Target, an SCP2 domain-containing protein from a Myxococcales bacterium: MVRRNPTEEQQMTPAEVFTDRIAKAAAAAAGGPNAAVYQFNVTGDGGGEWIVNMGEGTVAEGTDEDAECTITVTAEDFLGMVTGEVAGPQLFMTGRLQVGGNMALAMQLGSLLR

Starting design, an 81-residue minibinder: SKVEELREFLEEFEKFQEVFLEEVRKLIRKIREEAEKGNREESRRKIREILEELVIAIRNQKEMYRRSLRNLLEMIKKELQ

A model of the two together, with the target as the first chain:
């Protein structure tokens, strides 16, 4: 029987990615040039809604109708982006990832998800 | 800095261009391969599905261009002030 190990990619959930990896990236970027607010809508099993505030360096569950950039993607594809199995531009191009609002902010997500 | 912000935008814009071109090449290649199997109903159905994927890719790239052009013009406007 294999127990969950926080260092193993195949055992991470979207919630764990947001509360650990993305939260650390946002905190490290706080006070920098990117002050955008992102709304992530992760669909399917293990999904949810998260607000990433790059200006404050915070991550919270919920929605923000004033977010400058909204990303909609399945949990499977979201985790694939995080692991590097698939690139964000490819998901966008094939309609698997949808961007609302400011596209230039969506383009900057590569560094956030690394 | 505004120059660094512009540079990062243009680098990401270029990445989207390369992904789009590769996707189109893949879809065209798939259509050609299906057409070489003969004019069968199954092959026509698959070609139709691939064309629908191509339309999706083109529409998404068109929207990316539209939004990116707006952003680029705003960056140019700010640089000239």

The site was a largely nonpolar patch on the target, formed by helical residues P89, Q90, F92, M93, T94, M103, A104 and M107, strand residue V99, and loop residues G101 and N102. The binder covered it with two helices. Helix 1 contributed F9, E12, F16, V19 and F20, and helix 2 contributed I56, N60, Q61, M64, R67 and N71. Below, every residue numbered above 81 belongs to the target, and all others to the binder.

Nothing was measured in the laboratory: both the structures and the effects of mutations were computed. Each trial was made on, and compared with, the best design up to that point, called the reference.

## Trial 1: A57V

When A57V was applied to the binder, predicted binding went up. Alanine on helix 2 had only grazed target M93, whereas valine grazed both M93 and T94. The larger nonpolar side chain may have filled a little space there, although M64 lost its contact with M107 and N71 its hydrogen bond to N102. The variant became the reference.

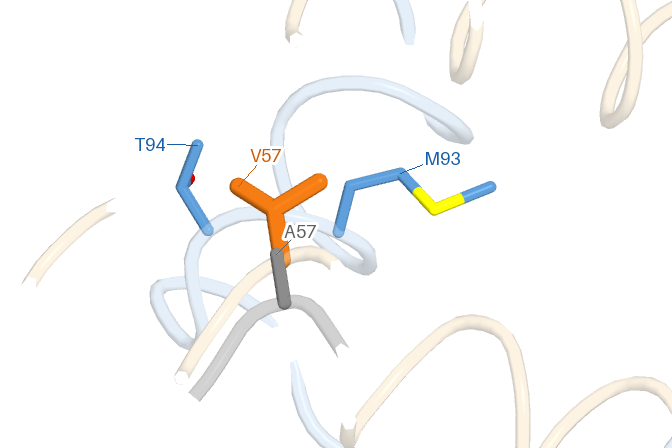
A57V beside target M93 and T94, with the old side chain gray, the new one orange and target residues blue. Only one of the repeated predictions is pictured each time, with dashes for its possible hydrogen bonds; the text follows the consensus of the predictions, so the two can differ.

## Trial 2: M64F

Following M64F, the modelled complex showed improved binding. Methionine on helix 2 had packed against target F92 and M103, and phenylalanine kept both while adding M107. A broad, rigid ring probably suited this hydrophobic surface, since flexible methionines mold well around aromatic groups. The mutation was carried forward.

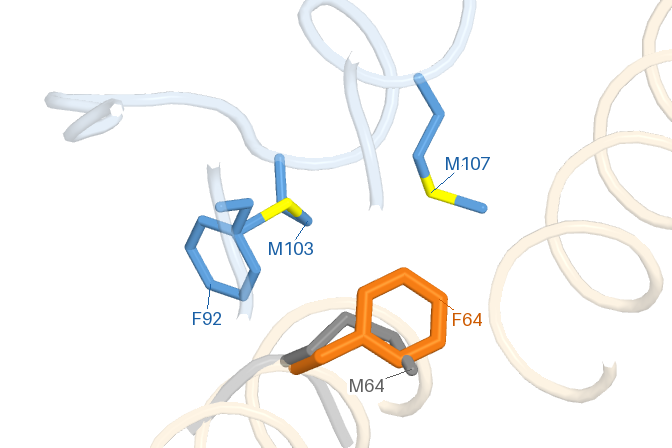
M64F with target F92, M103 and M107.

## Trial 3: F13A, K15L and E23Q

The triple mutant F13A, K15L, E23Q was classified as reducing predicted affinity. On helix 1, position 13 stayed marginal to target M107, and L15 gained a contact with P89 where lysine had made no steady one. Q23 lacked the glutamate's hydrogen bond to Q90, while F16 lost M107 and R67 lost its packing on V99. No single mutation could be blamed, and all were discarded.

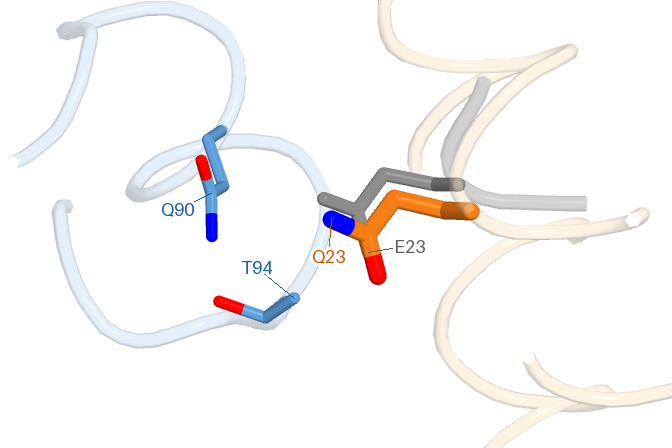
E23Q with target Q90 and T94.

## Trial 4: E23Q

Against the reference, E23Q alone was predicted to lose on binding. Glutamine rested against target Q90 without the glutamate's hydrogen bond, and contacts from F16 to M107 and from F64 to F92 disappeared. The charged carboxylate may have been the better partner for the Q90 amide, so E23 stayed.

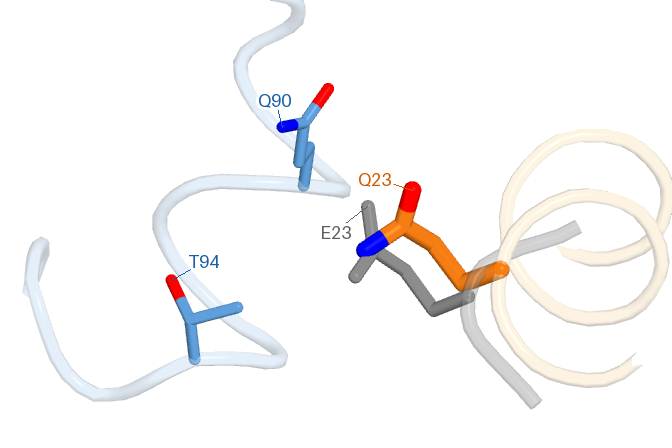
E23Q with target Q90 and T94.

## Trial 5: E12R

For the E12R variant, the computed result was a large loss of binding relative to the reference. Arginine preserved this helix 1 position's contact with target M107 and added Q108, so the contacts did not explain the loss. Reversing the charge near target R114 may have introduced repulsion. Glutamate was retained.

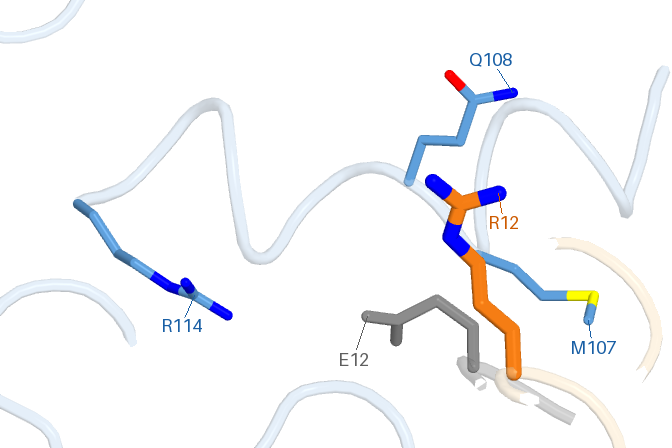
E12R with target M107, Q108 and R114.

## Trial 6: E23K

With E23K, the predicted affinity fell sharply. Lysine gave up the hydrogen bond to target Q90 and lay against M93, and again F16 lost M107 and F64 lost F92. The penalty exceeded that for glutamine, suggesting that a positive charge suited this position even less than a neutral amide. The reference was unchanged.

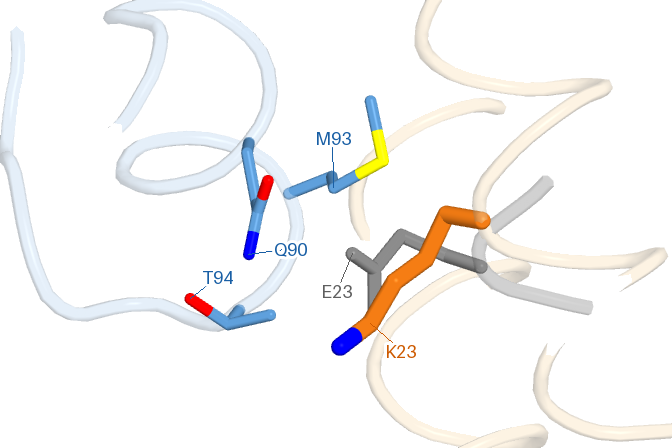
E23K with target Q90, M93 and T94.

## Trial 7: F16W, I56T and N71E

When F16W, I56T and N71E were applied together, predicted binding went up. Tryptophan on helix 1 offered a larger ring to the same target residues, P89, F92, M93 and M107. On helix 2, T56 only brushed M93 and T94, where isoleucine had packed against T94. N71 had hydrogen-bonded to the backbone of A104, whereas E71 bonded to N102 and lay against both residues. The credit could not be divided, and all three mutations entered the reference.

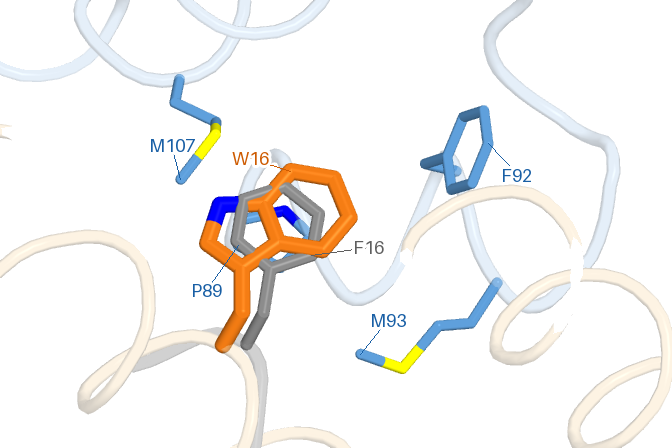
F16W with target P89, F92, M93 and M107.

## Trial 8: R67K

Following R67K, the modelled complex showed essentially unchanged binding. Arginine on helix 2 had hydrogen-bonded to the backbone of target V99 and G101 and packed against V99 and M103. Lysine kept only the M103 contact, and a few nonpolar contacts shifted elsewhere. The preserved positive charge may have mattered more than those particular bonds. With no gain, R67 stayed.

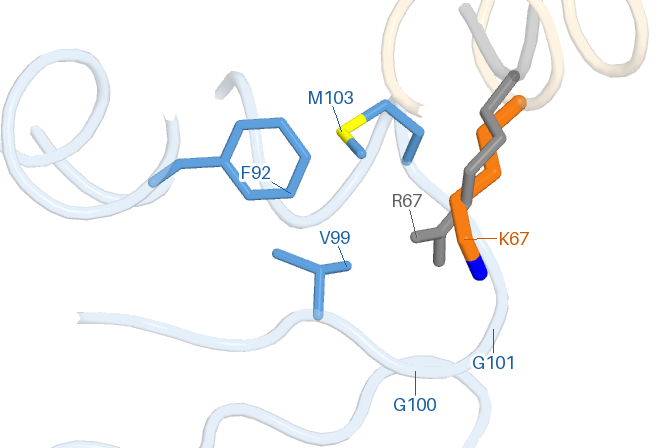
R67K with target F92, V99, G100, G101 and M103.

## Trial 9: N60R, Q61I and S68H

The helix 2 mutant N60R, Q61I, S68H was classified as strongly reducing predicted affinity. N60 had hydrogen-bonded to the backbone of target F92 and M93, whereas arginine bonded to that of F92 and L97. I61 pressed more closely on M93, and H68 packed against M103, A104 and M107, where serine had made only slight contact. E71, however, lost its bond to N102. The added bulk may have disturbed a close fit, and the set was dropped.

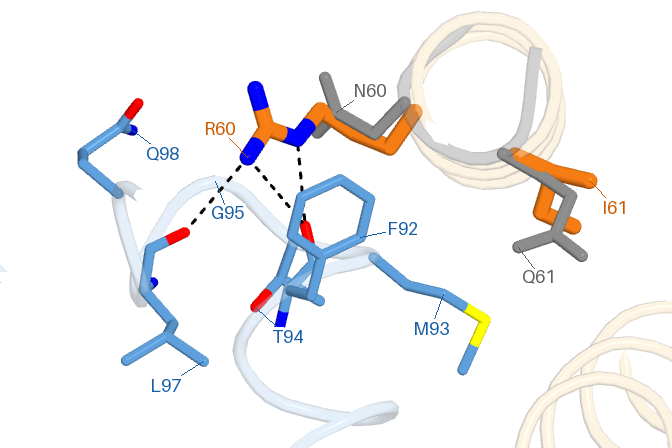
N60R and Q61I with target F92, M93, T94, G95, L97 and Q98.

## Trial 10: E23Q

Against the current reference, E23Q was predicted to roughly tie on binding. Glutamine again touched target Q90 without a hydrogen bond, but unlike in trial 4, no contacts were lost elsewhere. The cost of this mutation apparently depended on the surrounding interface. E23 was kept.

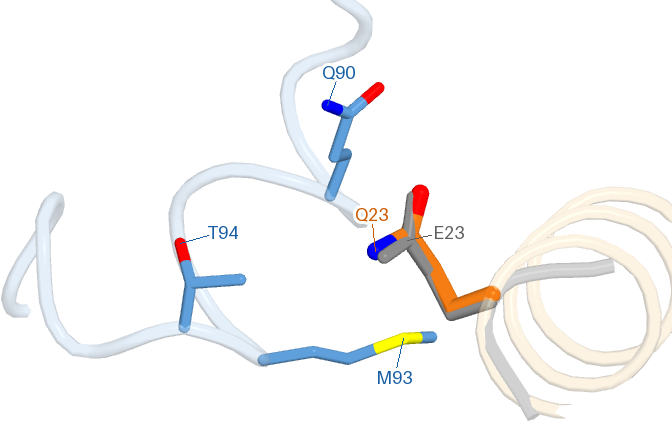
E23Q with target Q90, M93 and T94.

## Trial 11: R67Q

For the R67Q variant, the computed result was a large loss of binding. Like lysine, glutamine kept target M103 and gave up the backbone bonds to V99 and G101. This time E71 also lost its hold on N102. The contrast with lysine suggested a need for positive charge, perhaps to face the backbone carbonyls or to position E71 one helical turn away. The mutation was discarded.

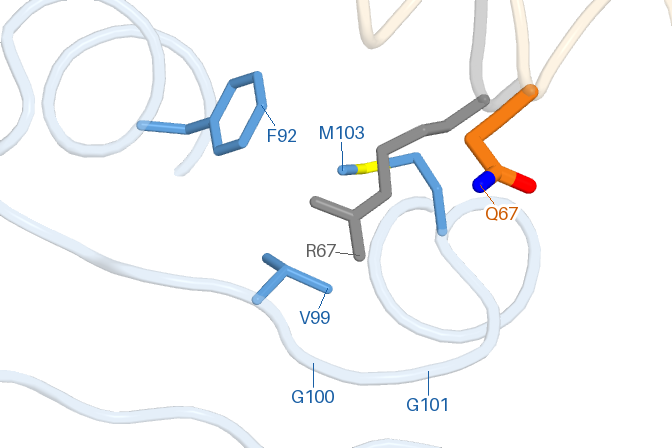
R67Q with target F92, V99, G100, G101 and M103.

## Trial 12: E71Q

With E71Q, the predicted affinity fell. Glutamine still lay against target A104 but neither bonded to nor packed against N102. Because the two side chains are nearly the same size, the result pointed to the carboxylate, a strong hydrogen-bond acceptor, as the useful feature. E71 remained.

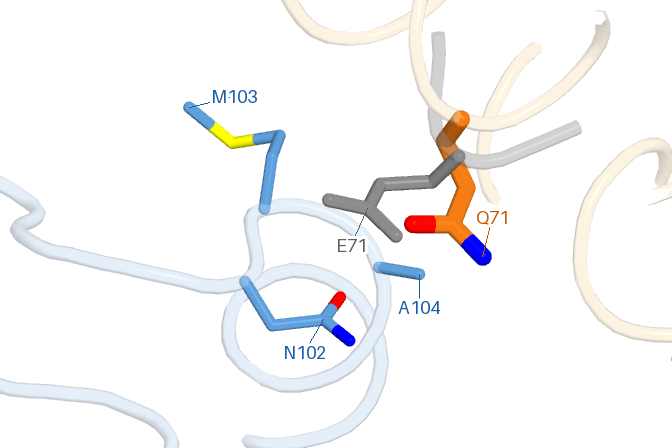
E71Q with target N102, M103 and A104.

## Trial 13: V19Y, T56Q and R67L

When V19Y, T56Q and R67L were applied together, predicted binding went down. Tyrosine on helix 1 kept target P89 and M93 but exchanged Q90 for A87, and E23 also lost Q90. Q56 only brushed M93, while L67 kept M103 without arginine's backbone bonds. The loss was consistent with a preference for charge at position 67, but did not isolate it. None of the mutations was kept.

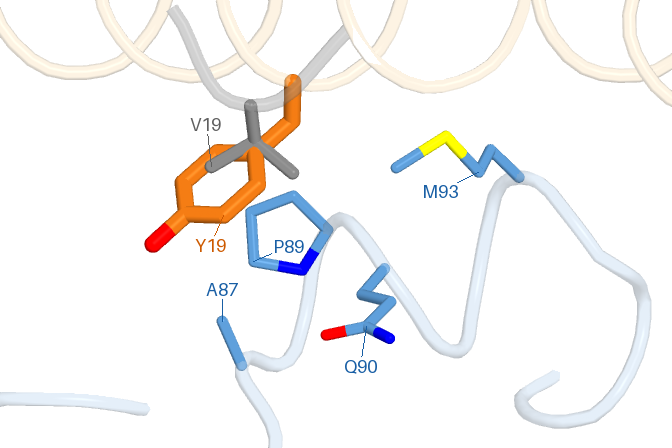
V19Y with target A87, P89, Q90 and M93.

## Trial 14: F64R

Following F64R, the modelled complex showed severely impaired binding. Phenylalanine had packed against target M103 and M107, but the arginine variant could not be placed on the target with confidence. Burying a charge among these methionines was probably too costly, and F64 was retained.

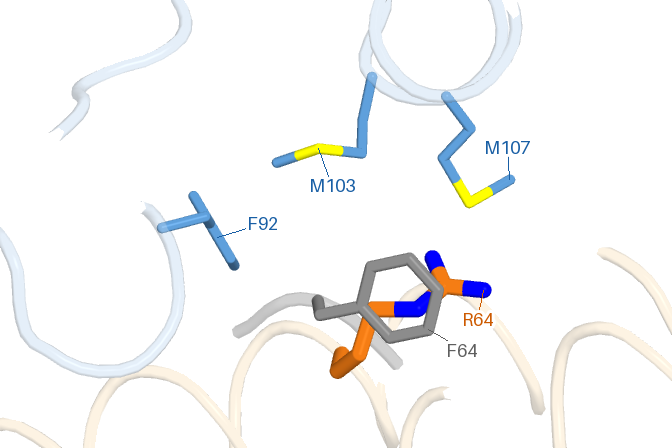
F64R with target F92, M103 and M107.

## Trial 15: F9Y

The mutant F9Y was classified as reducing predicted affinity. Both rings packed from helix 1 against target A104 and M107, so the contacts offered no explanation. The added hydroxyl may have been awkward beside these nonpolar residues. The reference kept F9.

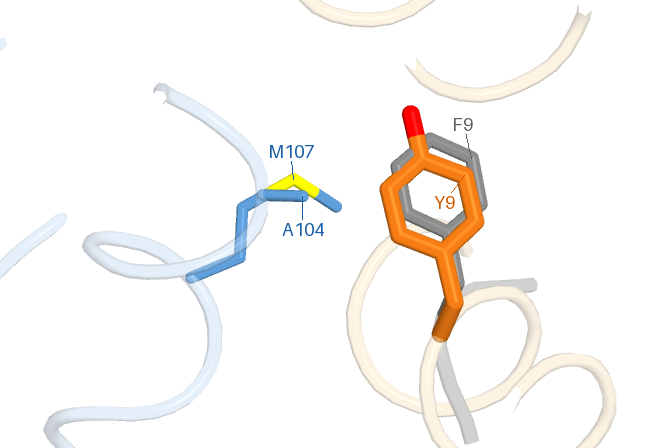
F9Y with target A104 and M107.

## Trial 16: F9M

Against the reference, F9M was predicted to lose on binding. Methionine maintained the contacts with target A104 and M107 and also reached Q108. The extra reach evidently did not help, perhaps because a flexible chain packed less firmly than a flat ring. F9 stayed.

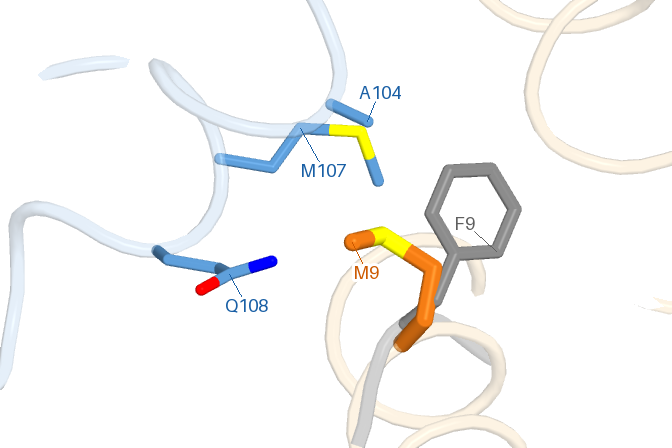
F9M with target A104, M107 and Q108.

## Trial 17: Q61G

For the Q61G variant, the computed result was a gain in binding over the reference. Both glutamine and glycine only grazed target M93, but the surroundings changed. W16 gained M103, V57 gained T94 and F64 gained M93, while V19 and V57 lost M93 and E23 lost its packing on Q90. Although glycine usually destabilizes a helix, removing the side chain may have let the binder settle more snugly. The variant became the reference.

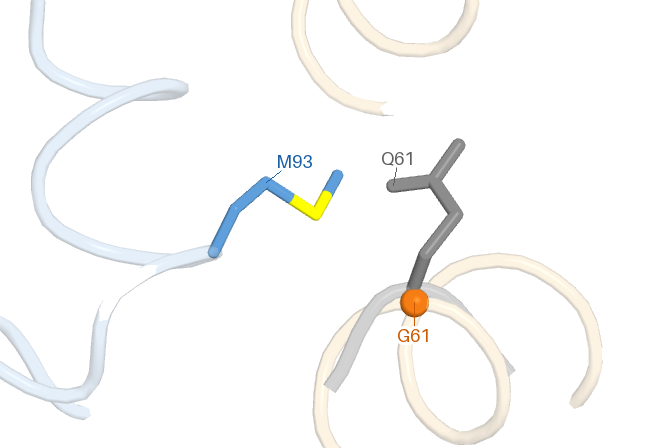
Q61G with target M93.

## Trial 18: E23H

With E23H, the predicted affinity fell sharply. Glutamate by now only skimmed target Q90, M93 and T94, so a lost hydrogen bond could not be the cause. Histidine packed against T94, and V57 lost its own contact there, suggesting that the ring intruded on that packing. E23 was retained.

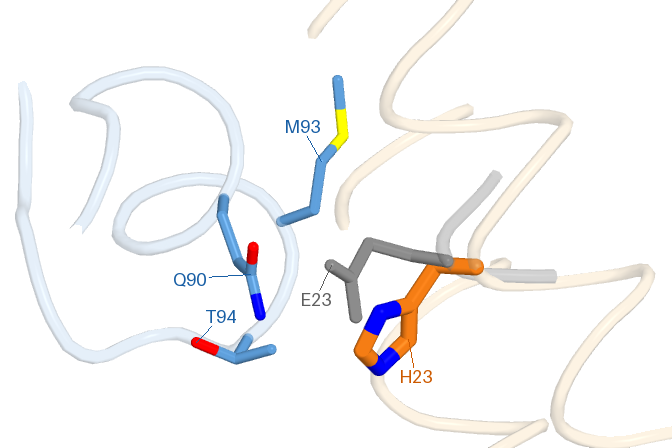
E23H with target Q90, M93 and T94.

## Trial 19: F9Y

When F9Y was applied to the new reference, predicted binding stayed about flat. Tyrosine again matched phenylalanine's contacts with target A104 and M107. Any cost of the hydroxyl thus seemed to depend on context, for reasons the contacts did not reveal. F9 was kept.

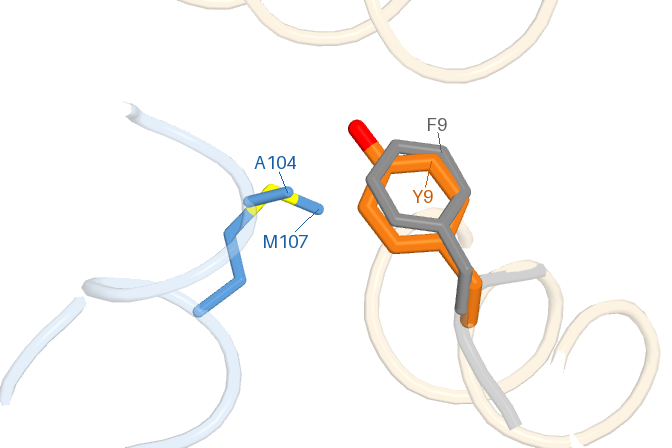
F9Y with target A104 and M107.

## The resulting design

The best design came from trial 17 and carried F16W, I56T, A57V, Q61G, M64F and N71E. Its interface was modelled with confidence, and its predicted binding was far better than that of the starting design.

Final sequence: SKVEELREFLEEFEKWQEVFLEEVRKLIRKIREEAEKGNREESRRKIREILEELVTVIRNGKEFYRRSLRELLEMIKKELQ

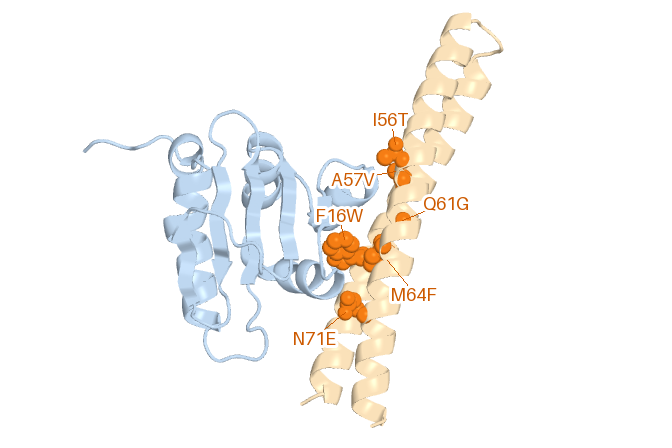
The final complex, with the target pale blue, the binder pale orange and side chains that differ from the start as orange spheres.

## What the target favored

The predictions favored a hydrophobic core over target P89, F92, M93, M103, A104 and M107, with aromatic side chains at binder positions 9, 16 and 64. F13, V19, F20 and V57 extended this surface, and glycine was preferred to glutamine at position 61.

Around the core, the predictions favored a positive charge at position 67, facing target V99 and G101, and glutamate at position 71, bonding to N102. Glutamate also fared best of the residues tried at positions 12 and 23. N60 bonded to the backbone of F92 and M93, although its contribution was never tested alone.

The changes predicted to be most harmful were arginine at position 64 or 12, lysine or histidine at 23, glutamine at 67, and the bulky combination at 60, 61 and 68. Touching more of the target was not enough, since several mutations that added contacts still lowered the predicted affinity.